# Mutating a nanobody against the pyocin activator PrtN

Target, pyocin activator protein PrtN from Gammaproteobacteria: MKMNDVEVLTVALEGDLLKLHGPIMTGDHLLKALGYASQEALRQSIVRNTVPVPVFKMEKRRGYFVLVKDVANYLAQRRYAIKAGGSYID

Starting nanobody (VHH): QWQLVESGGGLVQAGGSLRLSCTASGFTIGDFGVGWYRQTAGNEREWVAFINSVGRTLYADSVKGRFTISRDNAKNTVYLQMNSLKPEDTAVYYCAAVNILRGLTSWGQGTPVTVSS

Predicted complex (target, then binder):
């Protein structure tokens, strides 16, 4: 596996997530996408600066937001970097 | 049930053009990202091009500027336009579709492309 595999998976995930959520994710969808058990777990991660994608606030909106593009990239990189269910990369 | 059928391959001289088709039956291709792959004897399948479900495209370096992937969701079909063909493009071409929730399709029979010098 190399950069093409990660890029293709990123672009595939981005397309699917855009159809489901539009360009941003928030609320329960954000929690589930990044694997947080609760809003409190997410808040603690924000305070500790351990959220794996950039998190932002929007004027006149409650909650935390992330870009679908950043989530897609993160998930694709994790799939290949951890080598879950696969062999070591040469 | 879920099937992708590749067609449009054939014999062409170097510098020529072909358009391959990837037609889905049993599912709506517009909900999927679709990739084209090619294989020569004794080698693994090589990724060629990809188009996601909202139309963003990616290409392998070896085909950039020569190949164009596109989709026609009304015809349930994805195309690969191959221009400026080279003998090195000779292979059996396959398509595959993927969606994060629905999985991916099995490989079909493929469509053979031969580029003569």
């Amino acid at each position: 596996m190399k950069m093409n595999d990660v890029e293709v998976l990123t672009v595939a995930l981005e397309g699917d997530l855009l159809k489901l959520h539009g360009p941003i994710m928030t609320g329960d969808h954000l929690l589930k996408a990044l694997g947080y058990a609760s809003q409190e777990a997410l808040r603690q991660s924000i305070v500790r600066n351990t959220v794996p994608v950039p998190v932002f606030k929007m004027e006149k909106r409650r909650g935390y937001f992330v870009l679908v593009k950043d989530v897609a990239n993160y998930l694709a990189q994790r799939r290949y970097a951890i080598k879950a269910g696969g062999s070591y990369i040469d | 049930q879920w099937q992708l059928v590749e067609s449009g391959g054939g014999l062409v001289q170097a510098g020529g053009s072909l358009r391959l088709s990837c037609t889905a039956s049993g599912f709506t291709i517009g909900d999927f990202g679709v990739g084209w792959y090619r294989q020569t004897a004794g080698n693994e399948r090589e990724w060629v091009a990809f188009i996601n479900s909202v139309g963003r495209t990616l290409y392998a370096d070896s085909v950039k500027g020569r190949f164009t992937i596109s989709r026609d969701n009304a015809k349930n079909t994805v195309y690969l336009q191959m221009n400026s063909l080279k003998p090195e493009d000779t292979a059996v071409y396959y398509c595959a579709a993927v969606n994060i929730l629905r999985g991916l399709t099995s490989w079909g029979q493929g469509t053979p492309v031969t580029v003569s010098s």

The site is a helical stretch of the target from Asn4 to Leu20. It mixes nonpolar residues, including Val8, Val11, Ala12 and Leu13, with the charged Glu7, Glu14, Asp16 and Lys19.

Every structure here, and every gain, loss or lack of change, is computed rather than measured. Each trial mutates the incumbent, the best design so far. Numbering is sequential along each chain and follows no antibody scheme.

## Trial 1: p.Phe50Arg

Problem: Binder Phe50, in CDR2, rests on target Val8, Val11 and Ala12. What does arginine do here?

Solution: It is expected to reduce affinity sharply, and the starting design stays. No reliable bound structure emerges, plausibly because a charge is costly to bury against this nonpolar patch.

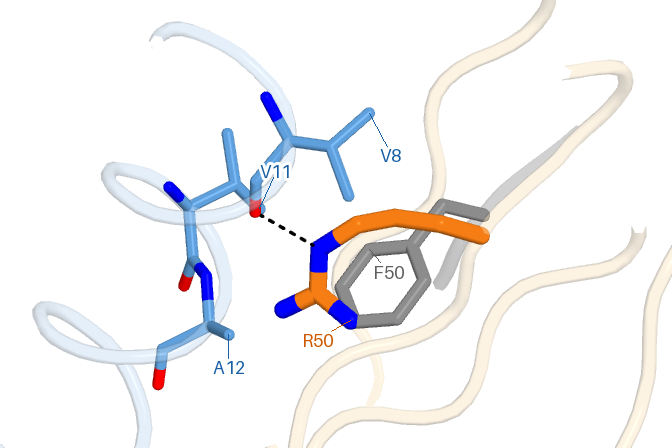
The p.Phe50Arg site, with the old side chain gray, the new one orange, and target Val8, Val11 and Ala12 blue. Each close-up shows one of several predicted models, with close polar atoms joined by dashes; the description keeps to bonds found in a majority of the models.

## Trial 2: p.Phe50Arg and p.Leu58Ile

Problem: The same arginine comes with isoleucine at CDR2 Leu58, which touches target Glu7, Val8 and Val11. How does the pair fare?

Solution: Predicted affinity falls far below the incumbent's. The binder again cannot be placed with confidence, so isoleucine apparently fails to offset the arginine.

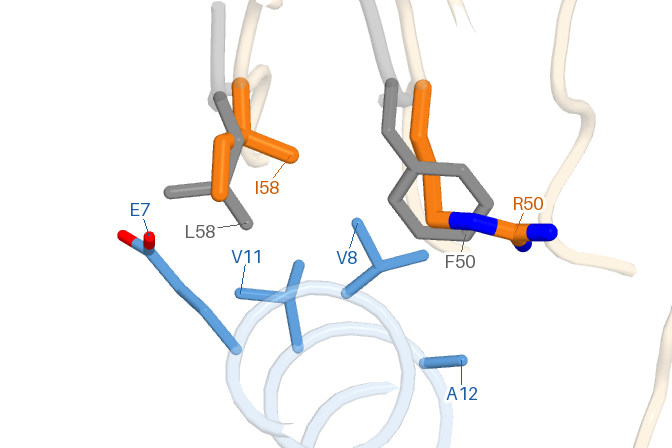
Mutations p.Leu58Ile and p.Phe50Arg with target Glu7, Val8, Val11 and Ala12.

## Trial 3: p.Ser53Lys and p.Asn99Lys

Problem: CDR2 Ser53 hydrogen-bonds to the target's Gly15 backbone and touches its Lys19, while CDR3 Asn99 grazes target Asp16. What if both become lysine?

Solution: Affinity is expected to hold steady, so the incumbent stays. Lys53 forms a salt bridge with target Asp16, which Lys99 only brushes. Hydrogen bonds from binder positions 30 and 53 disappear, perhaps cancelling the new bridge and some added CDR3 packing.

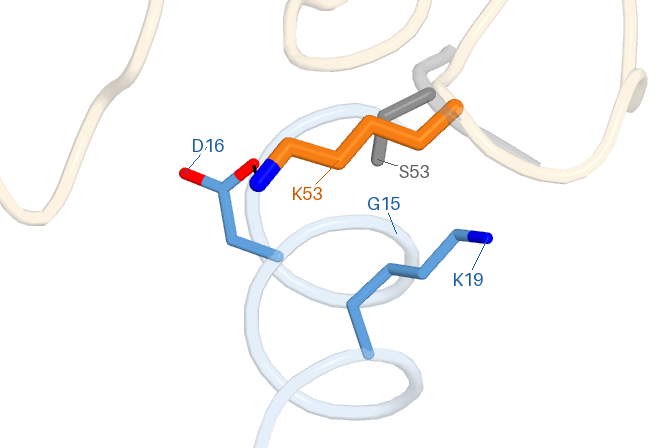
Mutation p.Ser53Lys with target Gly15, Asp16 and Lys19.

## Trial 4: p.Asn99His

Problem: Binder Asn99 hardly reaches target Asp16. What does histidine change?

Solution: It is expected to enhance affinity greatly and is carried forward. His99 lies against target Asp16 and hydrogen-bonds to it. Binder Val54 gains target Leu18, and binder Ile100 shifts its packing from target Asp16 to Leu9 and Ala12. The polar ring probably suits the carboxylate while letting isoleucine find nonpolar partners.

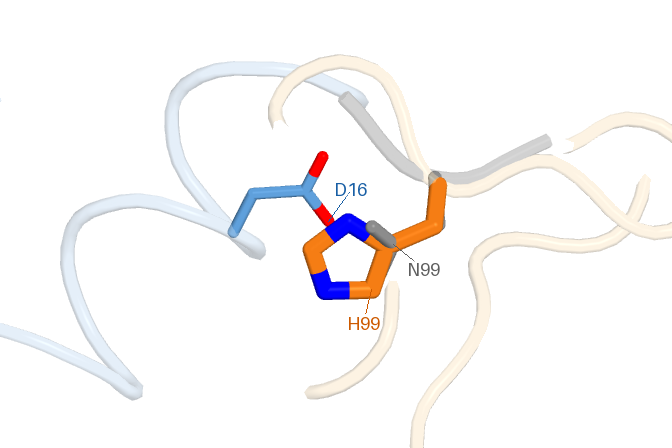
Mutation p.Asn99His with target Asp16.

## Trial 5: p.Ile100Phe and p.Gly103Asp

Problem: CDR3 Ile100 touches target Leu9, Ala12 and Leu13, and its backbone hydrogen-bonds to Asp16. Binder Gly103 has no lasting contact. What follows from phenylalanine and aspartate?

Solution: The pair is expected to reduce affinity and is dropped. Phe100 keeps the same partners and Asp103 gains none, so the contacts leave the loss unexplained.

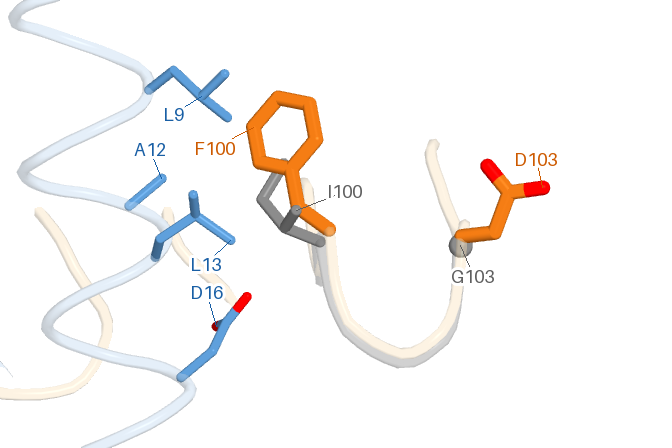
Mutations p.Ile100Phe and p.Gly103Asp with target Leu9, Ala12, Leu13 and Asp16.

## Trial 6: p.Ser53Asp and p.Leu101Thr

Problem: Binder Ser53 meets target Gly15 and Lys19. CDR3 Leu101 covers target Leu13, Asp16, Leu17 and Leu20, with a backbone hydrogen bond to Asp16. How do aspartate and threonine compare?

Solution: A large loss of affinity is predicted, with no dependable complex. Asp53 might repel target Asp16, and threonine might cover the leucines poorly, but the effects cannot be separated.

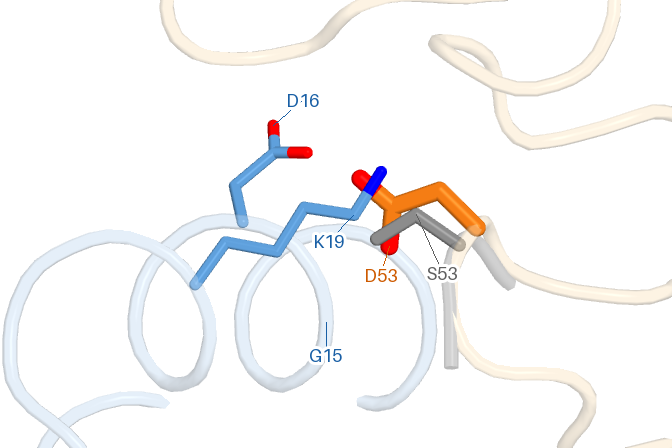
Mutation p.Ser53Asp with target Gly15, Asp16 and Lys19.

## Trial 7: p.Val98Phe and p.Ile100Val

Problem: CDR3 Val98 makes no stable contact, while Ile100 lies on target Leu9, Ala12 and Leu13. What if the first grows and the second shrinks?

Solution: This is expected to reduce affinity markedly. Phe98 reaches target Ala12, but Val100 leaves Leu9 and Ala12, and binder Leu101 loses target Leu13 and its hydrogen bond to Asp16. The pair may displace the loop.

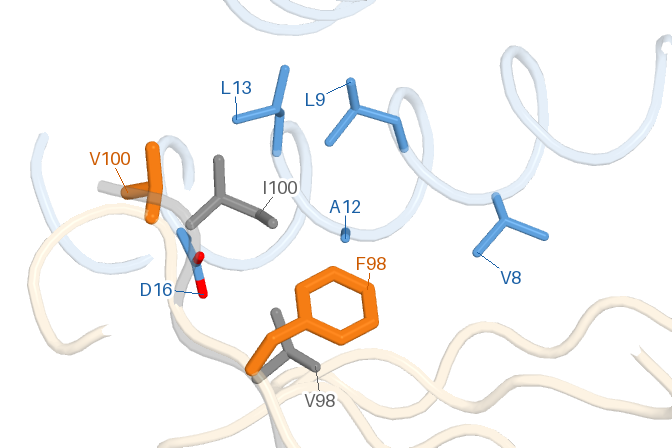
Mutations p.Ile100Val and p.Val98Phe with target Val8, Leu9, Ala12, Leu13 and Asp16.

## Trial 8: p.Phe50Pro

Problem: Binder Phe50 spans target Val8, Val11 and Ala12. What happens with proline?

Solution: Modelled affinity drops steeply. Pro50 merely skims target Val8, probably leaving the patch uncovered, and it may also distort the binder's strand.

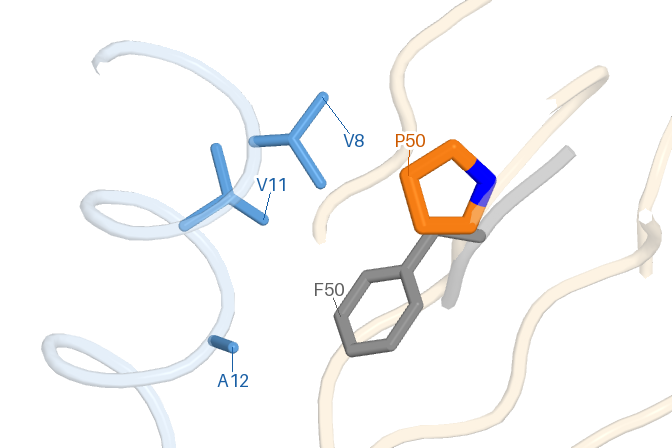
Mutation p.Phe50Pro with target Val8, Val11 and Ala12.

## Trial 9: p.Leu101Asn

Problem: Binder Leu101 sits among target Leu13, Asp16, Leu17 and Leu20. How does the similarly sized asparagine fare?

Solution: It is expected to reduce affinity greatly. Asn101 holds no lasting contact, and binder His99 stops packing against target Asp16. A polar amide seems a poor match for this leucine-rich surface.

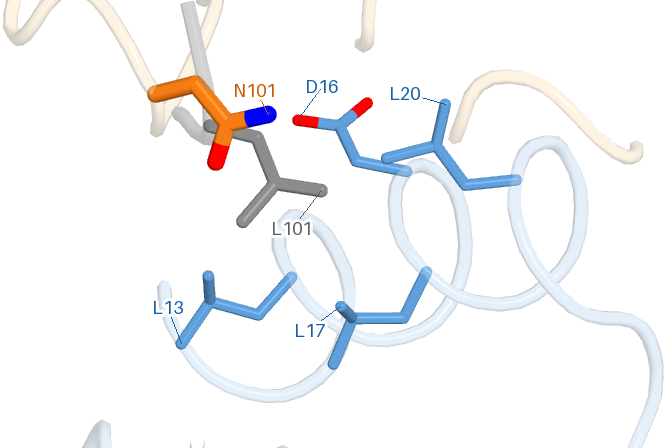
Mutation p.Leu101Asn with target Leu13, Asp16, Leu17 and Leu20.

## Trial 10: p.Ile100Leu and p.Leu101Phe

Problem: Binder Ile100 and Leu101 both touch target Leu13 and hydrogen-bond to Asp16 through their backbones. What do other nonpolar residues do here?

Solution: Much weaker binding is predicted. Both positions lose target Leu13, and Phe101 also loses its hydrogen bond. Shape seems to matter as well as hydrophobicity, though neither mutation is isolated.

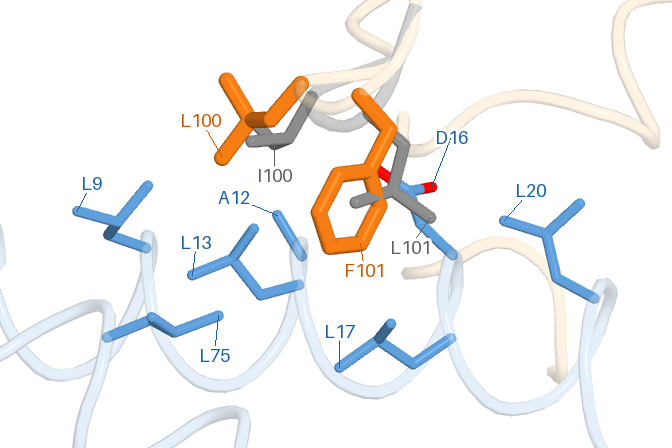
Mutations p.Leu101Phe and p.Ile100Leu with target residues including Leu9, Leu13, Asp16, Leu17 and Leu20.

## Trial 11: p.Ile100Glu and p.Arg102Leu

Problem: Binder Ile100 contacts target Leu9, Ala12 and Leu13, whereas CDR3 Arg102 has no steady partner. What results from glutamate and leucine?

Solution: Together they are expected to enhance affinity, and both join His99 in the incumbent. Glu100 loses target Ala12 but keeps Leu9, Leu13 and the backbone bond to Asp16. Leu102 makes no stable contact. The contacts do not explain the gain, and neither mutation alone can be credited.

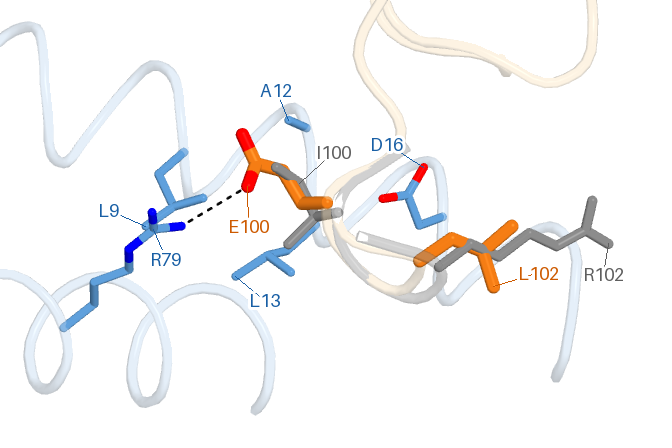
Mutations p.Ile100Glu and p.Arg102Leu with target Leu9, Ala12, Leu13, Asp16 and Arg79.

## Trial 12: p.Leu58Phe and p.Leu101Phe

Problem: Binder Leu58 meets target Glu7, Val8 and Val11, and binder Leu101 now meets target Leu13, Asp16 and Leu17. What if both become phenylalanine?

Solution: The pair is expected to reduce affinity severely. No trustworthy arrangement is found, perhaps because one or both rings are too bulky.

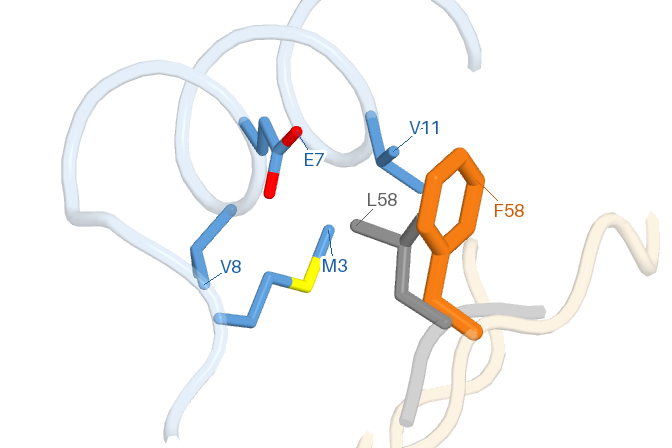
Mutation p.Leu58Phe with target Met3, Glu7, Val8 and Val11.

## Trial 13: p.Asp31Thr and p.Glu100Arg

Problem: CDR1 Asp31 forms a salt bridge with target Lys19, and binder Glu100 leans on target Leu9 and Leu13. What do threonine and arginine bring?

Solution: Computed affinity falls sharply, and the binder's placement is uncertain. Threonine cannot form the salt bridge, a likely cost, and the charge reversal at position 100 may add to it.

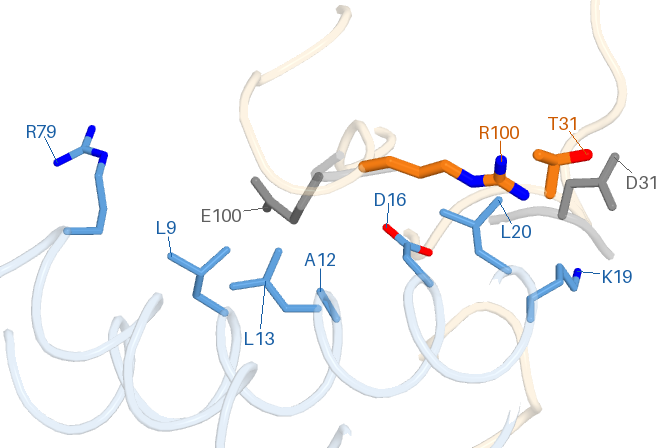
Mutations p.Glu100Arg and p.Asp31Thr with target residues including Leu9, Leu13, Lys19 and Arg79.

## Trial 14: p.Glu100Val

Problem: Binder Glu100 touches target Leu9 and Leu13, with a backbone bond to Asp16. What does valine do by itself?

Solution: Predicted affinity is about unchanged, and Glu100 stays. Val100 keeps those contacts and adds target Ala12, suggesting that a negative charge is unnecessary here.

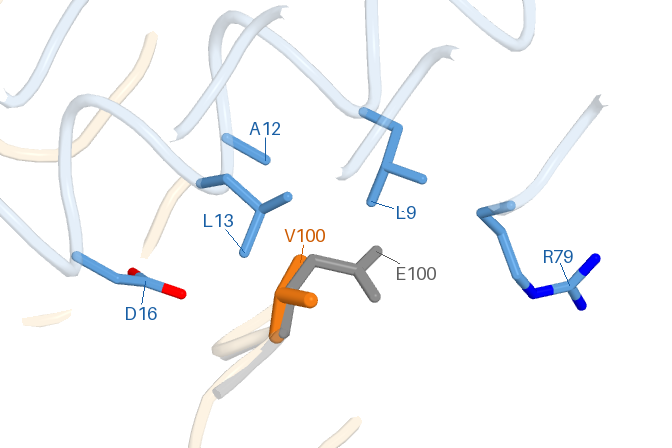
Mutation p.Glu100Val with target Leu9, Ala12, Leu13, Asp16 and Arg79.

## Trial 15: p.Gly30Ser

Problem: The backbone of CDR1 Gly30 hydrogen-bonds to target Lys19. What does a small side chain change?

Solution: Little difference in affinity is expected, so glycine remains. Ser30 preserves the bond, presumably because it needs only the backbone, although binder Val54 loses touch with target Lys19.

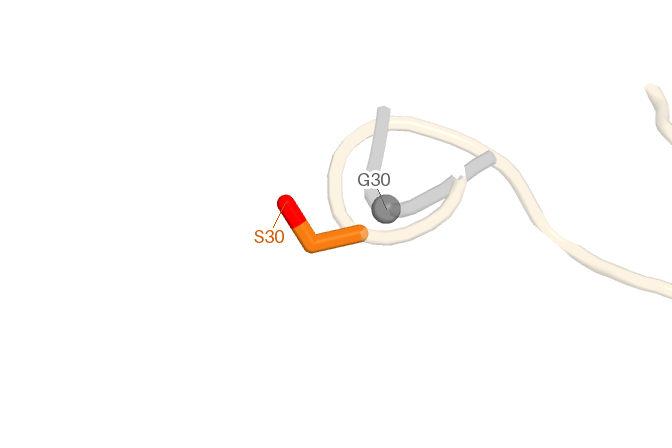
Mutation p.Gly30Ser, with no target residue close enough to draw.

## Trial 16: p.Gly30Gln

Problem: What if the longer glutamine replaces binder Gly30, the backbone partner of target Lys19?

Solution: Modelled affinity stays level, and the incumbent stands. The hydrogen bond persists, so the side chain probably contributes little.

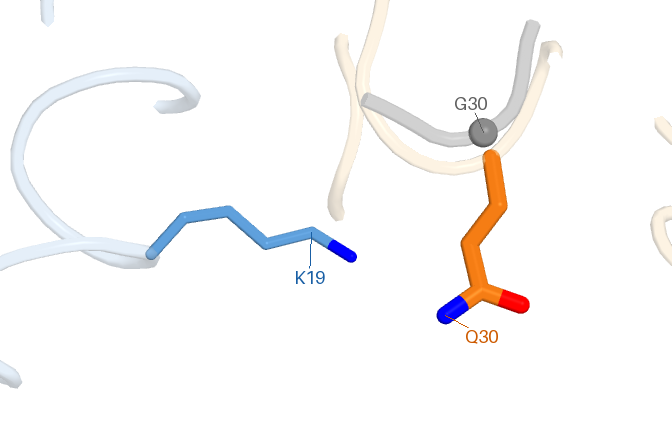
Mutation p.Gly30Gln with target Lys19.

## Trial 17: p.Phe50Asn and p.Ser53Leu

Problem: Binder Phe50 covers target Val8, Val11 and Ala12, and binder Ser53 bonds to target Gly15. What if the first turns polar and the second nonpolar?

Solution: This is expected to reduce affinity greatly. Asn50 only grazes target Val8. Leu53 touches target Gly15, Asp16 and Lys19 without a hydrogen bond, and binder Gly30 and Val54 lose target Lys19. Earlier trials implicate the missing ring, but both mutations may contribute.

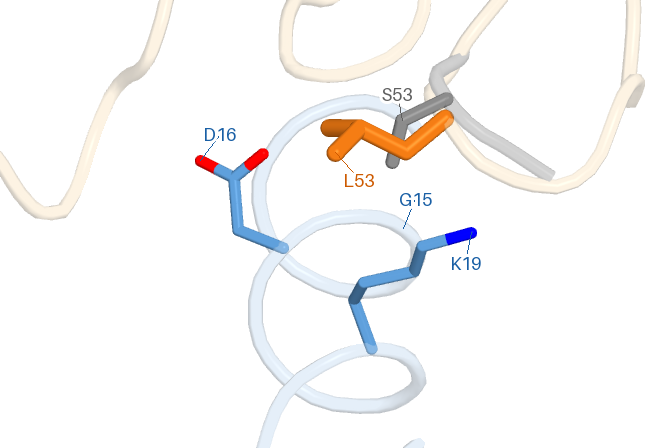
Mutation p.Ser53Leu with target Gly15, Asp16 and Lys19.

## Trial 18: p.Leu58Thr and p.Glu100Asp

Problem: Binder Leu58 contacts target Glu7, Val8 and Val11, while binder Glu100 reaches target Leu9 and Leu13. What does shortening both do?

Solution: A steep decline in affinity is predicted. Thr58 hydrogen-bonds to target Glu7 but loses Val8. Asp100 loses target Leu13 and brings its charge near Asp16. Thinner packing and repulsion are both plausible causes.

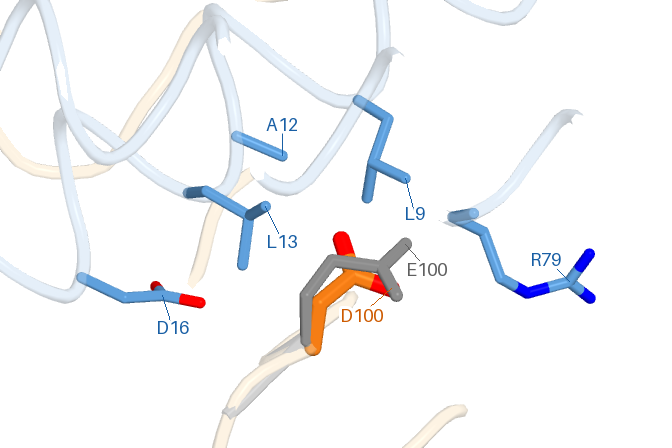
Mutation p.Glu100Asp with target Leu9, Ala12, Leu13, Asp16 and Arg79.

## Trial 19: p.Phe50Trp

Problem: Binder Phe50 lies across target Val8, Val11 and Ala12. How does a larger aromatic residue compare?

Solution: Tryptophan is expected to reduce affinity sharply and is not kept. It retains target Val8 and Ala12 but loses Val11. With arginine and proline also disfavored, the patch seems to select phenylalanine's particular shape.

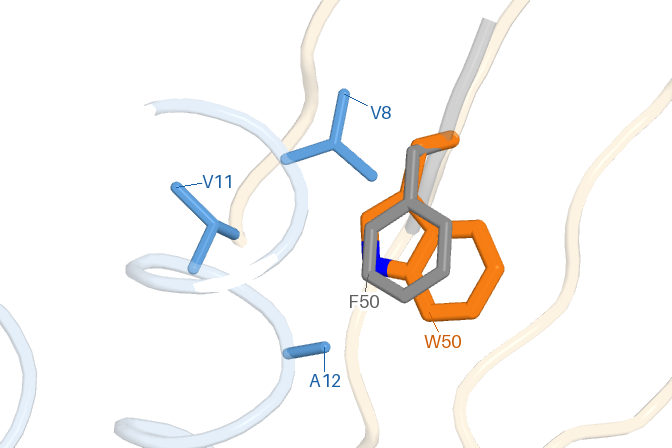
Mutation p.Phe50Trp with target Val8, Val11 and Ala12.

## The final design: p.Asn99His, p.Ile100Glu and p.Arg102Leu

The best design comes from trial 11. It is predicted to bind far more strongly than the start, and its interface is modelled with moderate confidence.

Final sequence: QWQLVESGGGLVQAGGSLRLSCTASGFTIGDFGVGWYRQTAGNEREWVAFINSVGRTLYADSVKGRFTISRDNAKNTVYLQMNSLKPEDTAVYYCAAVHELLGLTSWGQGTPVTVSS

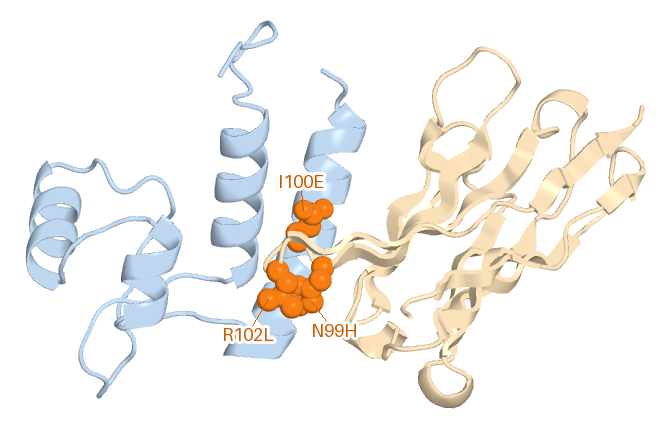
The final complex, with the target pale blue, the binder pale orange and side chains that differ from the start as orange spheres.

## What this target wants from a binder

The predictions favor closely fitted nonpolar side chains along the helix: binder Phe50 and Leu58 over target Val8 and Val11, and binder Leu101 against target Leu13 and Leu17. Framework Trp47, never varied, also covers target Val8.

Around target Asp16, they favor binder His99, the clearest single gain, and backbone hydrogen bonds from positions 100 and 101. Glutamate and valine serve about equally at 100, and position 30 accepts glycine, serine or glutamine. Salt bridges join binder Asp31 to target Lys19 and binder Arg56 to target Glu14, though neither is tested alone.

The predictions disfavor every tested replacement of binder Phe50, even an aromatic one, and a polar residue at 101. Paired mutations warn, less directly, against resizing Leu58 or Leu101, adding bulk at 98, and placing an aspartate close to target Asp16.